# Substitutions in a minibinder against a gamma-butyrobetaine hydroxylase-like domain

A tryptophan on a helix near the C-terminus is the landmark of this site. It belongs to the target, a gamma-butyrobetaine hydroxylase-like N-terminal domain-containing protein from Burkholderiaceae. All structures and outcomes described here were computed, and none was measured.

Target sequence: MNAPEHVTIHAATERLSLTWRDGQTQWIDNATLRERCPCSTCRRLTHSGKAARIEPHLAIVDMQPMGYGVQIAFSDGHAQGIYPWDYLAGIA

Starting design, an 85-residue minibinder: FERMIRIQLQELENAMREKGKSEKEIQEQKAFFENEFRKLEKAQQKAIITTTKDSTTYTLMPVDEEAAARLRKAHEQMHNFILNL

Modelled complex:
């Protein structure tokens, strides 16, 4: 899966947008990203049937593009997740 | 890149301690995965960051696709190790 041209953090509306190379723009709520975090810890919680509690007004405080995806740090202190581009494309 | 490595190795260490692994085992596995991640520093994607009052946009630079695929594989190897503890 190719990387998008742009990834934008929208602080006021608490969303991430991705502008894909085919011209489509995808919008994902910060809460949805946190809910679907693919890190090892969150994957283990899902296997055990537990879900992380999502704080209100969750913000993205940092991002690190990784070539195959992006590492996202949230205002709740959770930063372990690296989201592959194909994984992001499949959200909503 | 250094912050990403530190975060991933801390996740590994926390999982191994939860399963009661020895300090020697923990340090050996951390060293193994750290070396694997550092070999792939060229897979790191660079971006131009543009900030407004309400938004931050990352304009993504071209990346070495082969190196990026190897980094993904290395990260999945660590995840699978953790999952099978």
């Amino acid at each position: 899966m190719n990387a998008p041209e742009h990834v934008t953090i929208h602080a006021a509306t608490e969303r991430l947008s991705l502008t894909w190379r085919d011209g489509q723009t995808q919008w994902i709520d910060n809460a949805t990203l946190r809910e679907r975090c693919p890190c090892s810890t969150c994957r283990r919680l899902t296997h055990s049937g537990k879900a992380a509690r999502i704080e209100p007004h969750l913000a993205i405080v940092d991002m690190q593009p990784m070539g195959y995806g992006v590492q996202i740090a949230f205002s709740d202190g959770h930063a372990q997740g690296i989201y592959p581009w194909d994984y992001l494309a499949g959200i909503a | 890149f250094e912050r990403m490595i530190r975060i991933q190795l801390q996740e590994l260490e926390n999982a191994m301690r939860e399963k009661g692994k020895s300090e020697k085992e923990i340090q050996e596995q951390k060293a193994f995965f750290e070396n694997e991640f550092r070999k792939l520093e060229k897979a790191q994607q660079k971006a131009i960051i543009t900030t407004t009052k309400d938004s931050t946009t990352y304009t993504l630079m071209p990346v070495d696709e082969e190196a990026a695929a190897r980094l993904r594989k290395a990260h999945e190897q660590m995840h699978n190790f953790i999952l099978n503890l």

The binder's second strand paired with the target's Glu5–Ala11 stretch and reached Trp85. Its first helix crossed target Met66, Gln80 and Ser40, while its third ran from target Tyr68 toward Arg43 and Arg44. Each mutant was compared with the reference, meaning the best design up to that point.

## 1. Q10K+Q44M+L83E

With Q10K+Q44M+L83E applied, predicted binding was about maintained, and the starting design remained the reference. In a binder loop, Met44 settled against target Gln64 and Met66, where glutamine had only grazed the surface. Glu83, on the third helix, gave up leucine's contact with target His47, and position 10 had no lasting contact either way. Gains and losses may have cancelled.

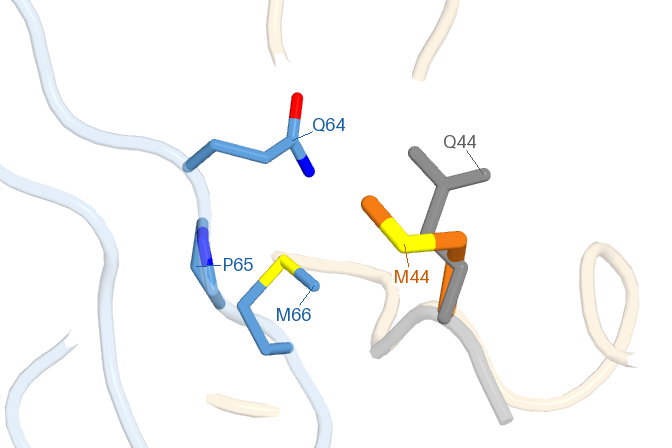
Q44M beside target Gln64, Pro65 and Met66, with the old side chain in gray, the new one in orange and target residues in blue. Each close-up shows one of several predicted models, with close polar atoms joined by dashes; a bond that most other predictions lack is treated as absent in the text.

## 2. L40N+T56I

The L40N+T56I mutant was predicted to be better able to bind the target, and it became the reference. On the binder's second strand, Ile56 kept threonine's backbone hydrogen bond to target Ile9. Loop position 40 had no stable partner on the target before or after. Isoleucine suits a strand and may have steadied the pairing, but no new contact explained the gain, and neither substitution was tested alone.

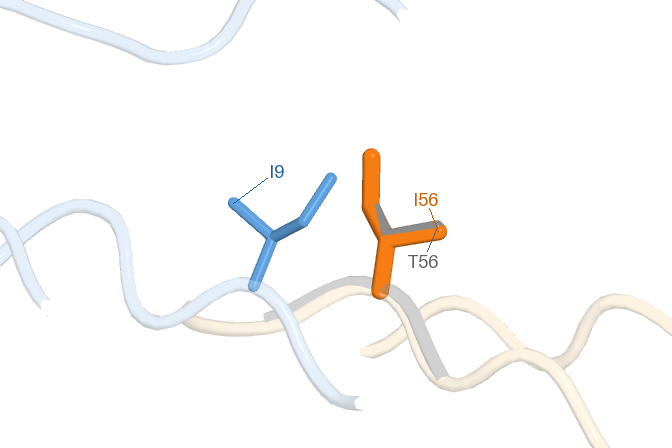
T56I beside target Ile9.

## 3. E11M+K19A+E65K

Against the target, E11M+K19A+E65K made for a better predicted binder, and all three were carried forward. On the first helix, Glu11 had hydrogen-bonded to target Ser40 and Thr41. Methionine gave up those bonds, stayed against Ser40 and Gln80, and also reached Cys39. On the third helix, Lys65 formed a hydrogen bond to target Asn2, where glutamate had merely brushed target Met1. Position 19 made no lasting contact. Either the nonpolar packing or the new bond could have helped.

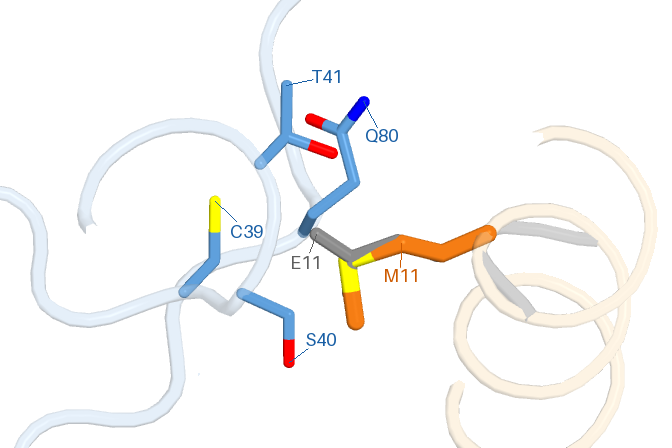
E11M among target Cys39, Ser40, Thr41 and Gln80.

## 4. S55T

S55T versus the reference: about equivalent in modelled binding, and not kept. Serine on the binder's second strand had skimmed target Thr8, Ile9 and His10. Threonine, with its extra methyl group, rested against Thr8 and His10, but this added packing apparently counted for little.

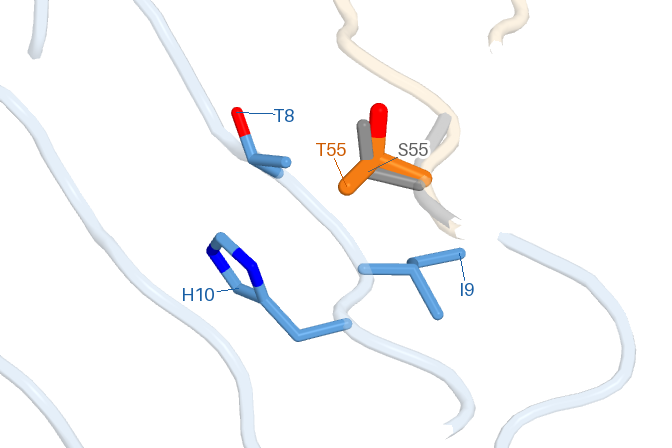
S55T alongside target Thr8, Ile9 and His10.

## 5. S55T+Q77E+H79N

The computed affinity conferred by S55T+Q77E+H79N roughly equalled that of the reference, which stayed in place. Binder Thr55 again met target Thr8, and position 77 remained without a steady partner. On the third helix, His79 had hydrogen-bonded to target Ser40 and Arg43, whereas the smaller asparagine only lay against Ser40. Those bonds seemed dispensable, although a new contact between binder Leu83 and target Arg43 may have compensated.

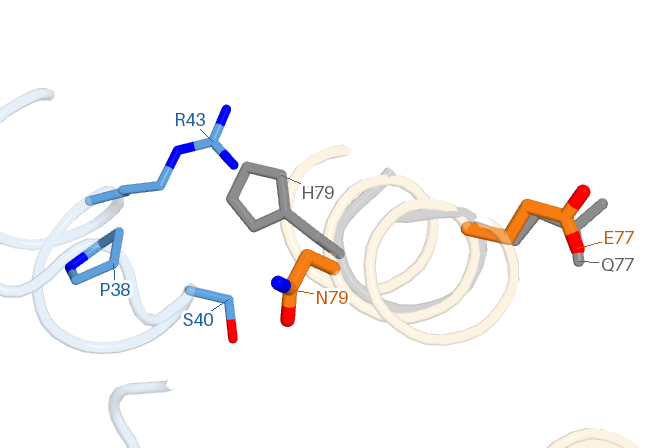
H79N and Q77E with target Pro38, Ser40 and Arg43.

## 6. I7M+A15G+V63I

With I7M+A15G+V63I applied, predicted binding was reduced, and the mutant was dropped. On the first helix, Met7 retained isoleucine's contact with target Ala79 but lost Gln80. Gly15, like alanine, hardly reached target Arg44, and loop residue Ile63 sat on target Gly67 as valine had. Poorer packing at position 7 and glycine's tendency to loosen a helix were both plausible causes.

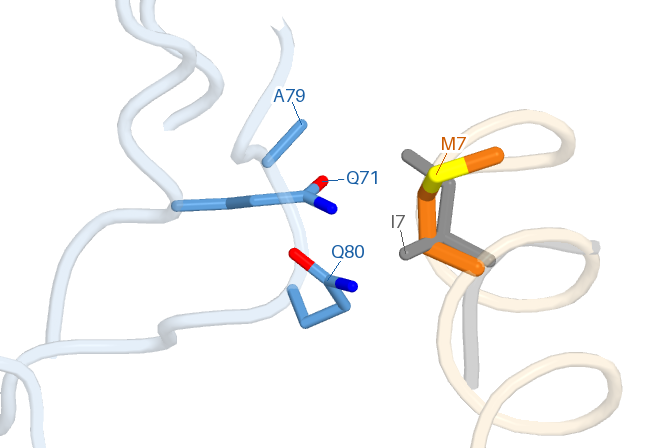
I7M near target Gln71, Ala79 and Gln80.

## 7. I82K

I82K was predicted to leave the binder less able to bind the target, and it was not adopted. Late in the binder's third helix, isoleucine had leaned on target Ser40 and Arg44. Lysine offered only a hydrogen bond to Ser40, and binder Met11 came away from target Cys39 and Ser40. A polar bond was probably poor payment for that packing, especially with a positive charge brought near the target's arginines.

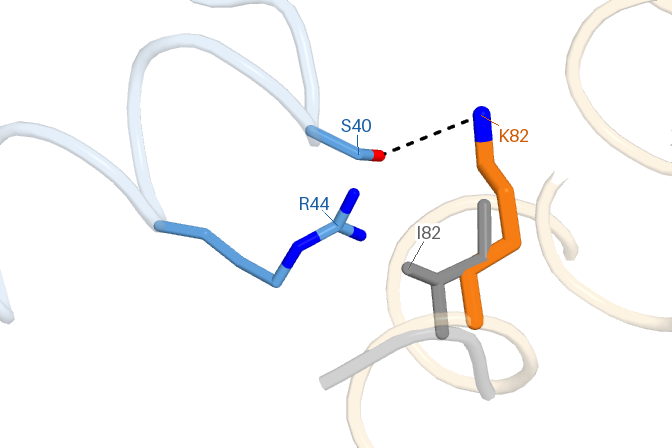
I82K beside target Ser40 and Arg44.

## 8. A68W

Against the target, A68W made for a far worse predicted binder, so alanine stayed. This third-helix position lay against target Gly67 and Tyr68 with either side chain. Contacts shifted elsewhere: binder Arg3 left target Gln64, and the backbone of binder Leu60 bonded to target Arg21. The likely reading was that the helix sat too close to the target loop to take an indole ring without disturbing the wider fit.

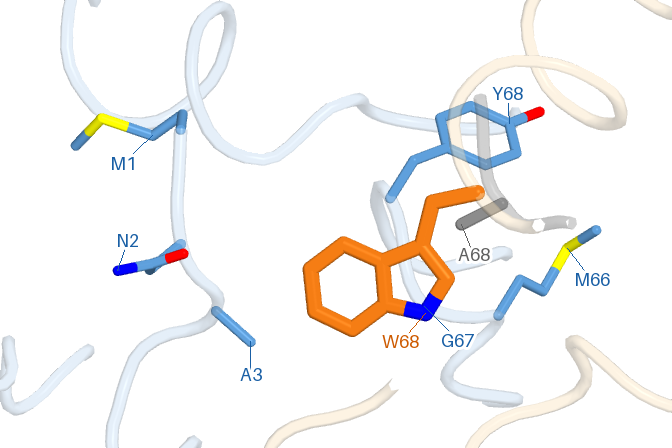
A68W with target Met66, Gly67, Tyr68 and the N-terminal residues Met1 to Ala3.

## 9. A15Y+T57I+E76F

A15Y+T57I+E76F versus the reference: weaker in the prediction, and set aside. On the first helix, Tyr15 reached farther than alanine, bonding to target Thr41 and lying against Arg44. On the strand, Ile57 still covered target His6 and Thr8 but lacked the hydroxyl that had bonded to Thr8. On the third helix, Phe76 lost glutamate's salt bridge to target Arg43 and found no replacement. The polar losses may have outweighed the new contacts, though no single substitution could be blamed.

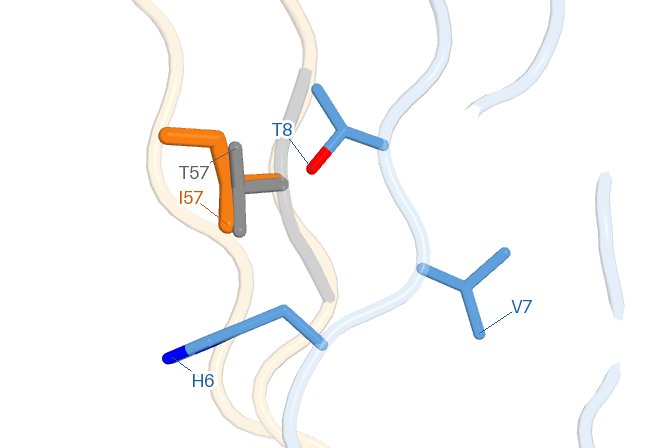
T57I alongside target His6, Val7 and Thr8.

## 10. F1M

The predicted affinity conferred by F1M exceeded that of the reference, and this mutant took its place. At the binder's N-terminus, phenylalanine had by then only a glancing contact with target Gln64. Methionine nestled against target Met66, perhaps because a flexible chain fitted that nonpolar surface more readily than a rigid ring.

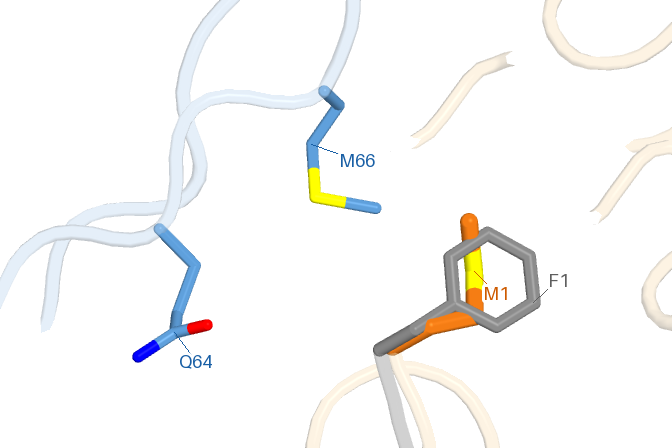
F1M near target Gln64 and Met66.

## 11. R3Y+I56Y+H79D

With R3Y+I56Y+H79D applied, modelled binding stayed about level, and the reference stood. On the first helix, Tyr3 lost arginine's salt bridge to target Asp62 and scarcely met Ala79. Binder Tyr56 kept the backbone bond to target Ile9 and added packing there. Binder Asp79, like asparagine earlier, lost the hydrogen bonds to target Ser40 and Arg43, while binder Leu83 moved onto target Arg43 and Arg44. New packing may have offset the lost polar contacts.

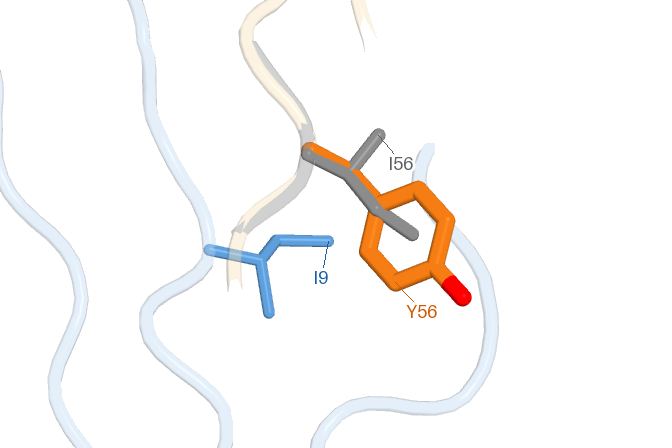
I56Y beside target Ile9.

## 12. A43P+L60N

The A43P+L60N mutant was predicted to be about as able to bind as the reference, and it was not retained. Leu60, on the binder's strand, had covered target Pro4, Pro65 and Trp85 and made a backbone bond to Glu5. Asparagine lost all of this, but neighbouring binder Met61 took over the nonpolar patch, which probably explained the tolerance. In a binder loop, Pro43 lost alanine's faint contact with target Met66 and Gly67, and nearby binder Gln45 also let go.

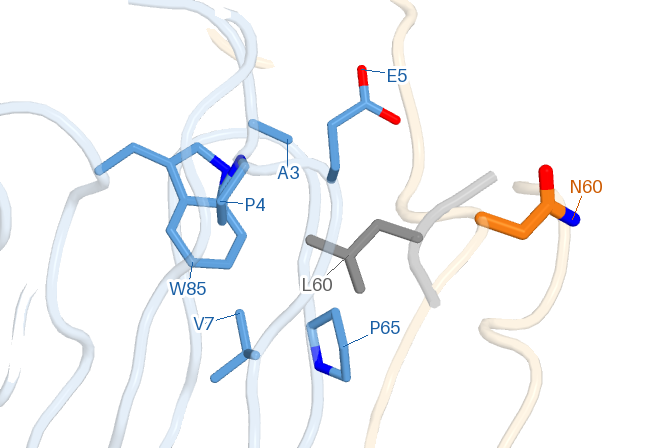
L60N with target Pro4, Glu5, Pro65 and Trp85.

## 13. I7H+L60R+R72E

Against the target, I7H+L60R+R72E made for a far worse predicted binder and was discarded. Binder Arg60 abandoned the Trp85 patch and formed a salt bridge with target Glu5, but it also approached the like charge of target Arg21. This time nothing filled the vacancy. On the third helix, Glu72 kept target Tyr68 but lost arginine's packing on Pro84 and its salt bridge to Asp86. Binder His7 lost target Gln80. Any of these losses could have contributed.

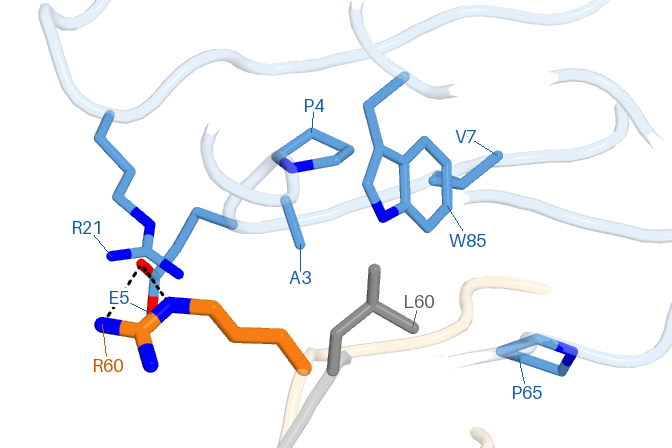
L60R with target Pro4, Glu5, Arg21, Pro65 and Trp85.

## 14. L60Y

L60Y versus the reference: weaker in computed binding, so leucine remained. Tyrosine still touched target Pro65 and Trp85, but it traded Pro4 for Val7 and lost the backbone bond to Glu5. Binder Tyr58 also slipped off target Pro65. The larger ring seemed to occupy the patch at the expense of the strand's fit.

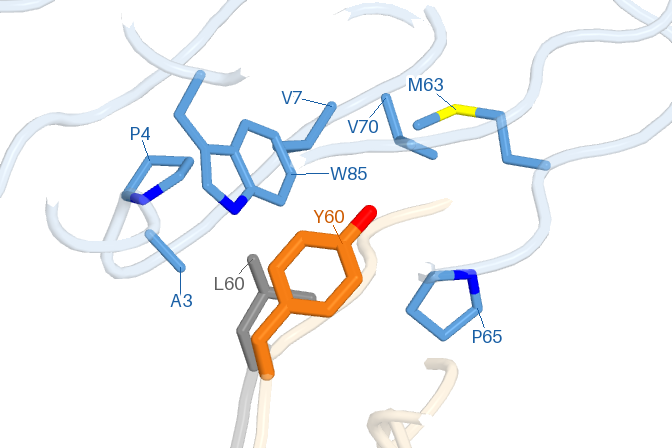
L60Y among target Pro4, Val7, Pro65 and Trp85.

## 15. T57S

The expected affinity with T57S about matched that of the reference, which kept its threonine. Serine preserved the strand's side-chain hydrogen bond to target Thr8 while losing contact with His6. Elsewhere, binder Glu76 regained a salt bridge to target Arg43 that the reference by then lacked. Together with the mutant containing T57I, this suggested that the hydroxyl mattered more than the methyl group.

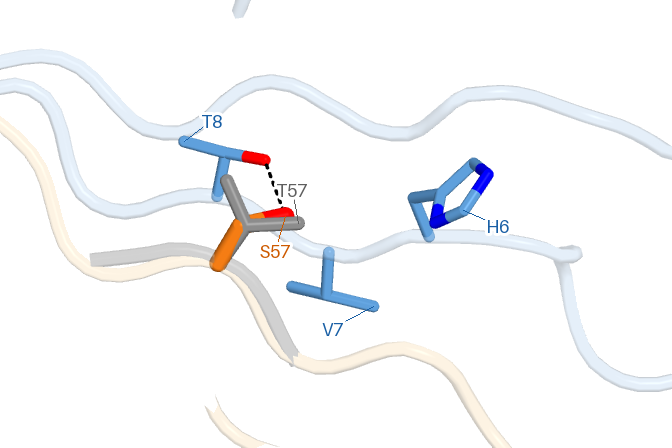
T57S alongside target His6, Val7 and Thr8.

## 16. L71I

With L71I applied, predicted binding was essentially maintained, and the reference did not change. Both isomers rested against target Tyr68 from the binder's third helix, so this nonpolar contact appeared indifferent to where the side chain branched.

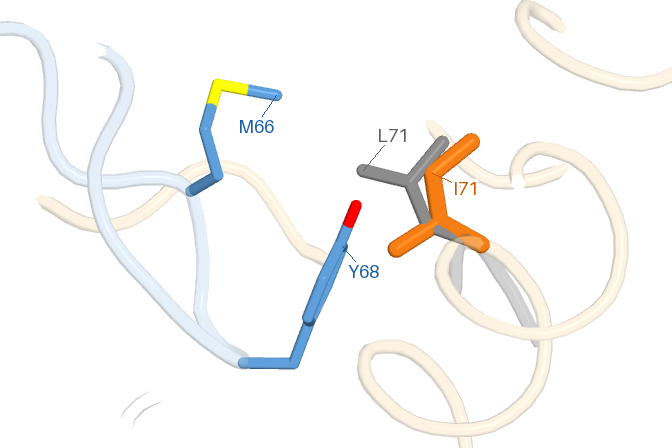
L71I near target Met66 and Tyr68.

## 17. M11R

M11R was predicted to leave the binder far less able to bind the target, and it was rejected. Arginine replaced methionine's packing on target Cys39, Ser40 and Gln80 with a hydrogen bond to Ser40, and it placed a positive charge near target Arg44. That residue lost its salt bridge with binder Glu18 and its contact with binder Ile82, while binder Met1 left target Met66. Repulsion and lost packing probably acted together.

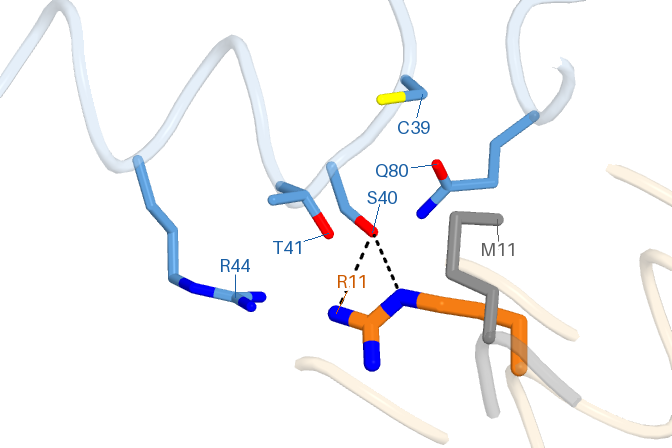
M11R among target Cys39, Ser40, Thr41, Arg44 and Gln80.

## The final design and what the target wants

The best design was the reference established by mutant 10, carrying F1M+E11M+K19A+L40N+T56I+E65K. Its predicted binding was far better than that of the starting design, and its interface was modelled with confidence.

Final sequence: MERMIRIQLQMLENAMREAGKSEKEIQEQKAFFENEFRKNEKAQQKAIITTTKDSITYTLMPVDKEAAARLRKAHEQMHNFILNL

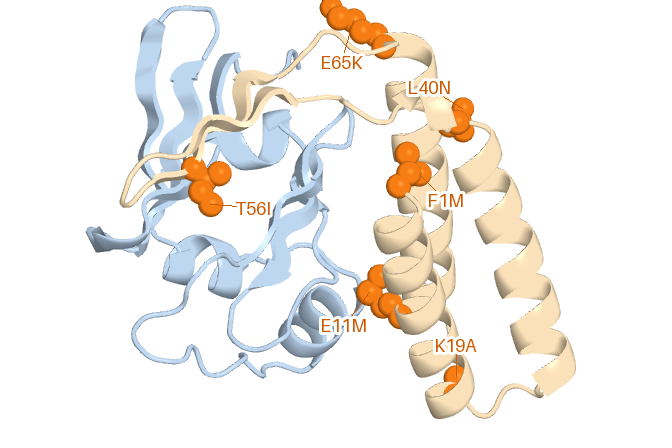
The whole final complex, with the target in pale blue, the binder in pale orange and side chains that differ from the start as orange spheres.

The predictions favored a binder strand paired by its backbone along target Glu5–Ala11, probably helped by a hydroxyl at binder position 57. They also favored an aliphatic side chain on target Pro4, Pro65 and Trp85, supplied by binder Leu60 or, in its absence, Met61. Tyrosine at position 60 did worse.

On the first helix and its N-terminal end, the preferred design placed Met1 against target Met66, Ile7 against target Ala79 and Gln80, Met11 against target Cys39 and Ser40, and Glu18 opposite target Arg44. On the third helix it kept a small Ala68 against target Gly67 and a nonpolar Ile82 against target Ser40 and Arg44. Leucine or isoleucine served at position 71. Binder Arg72 bridged to target Asp86, although its contribution was never isolated. Positions 55 and 79 looked more forgiving.

Above all, the predictions argued against bulk at binder position 68 and against positive charge at positions 11 and 82, near the target's arginines. Leaving the Trp85 patch uncovered also looked risky, and a new hydrogen bond did not make up for lost nonpolar packing around target Ser40.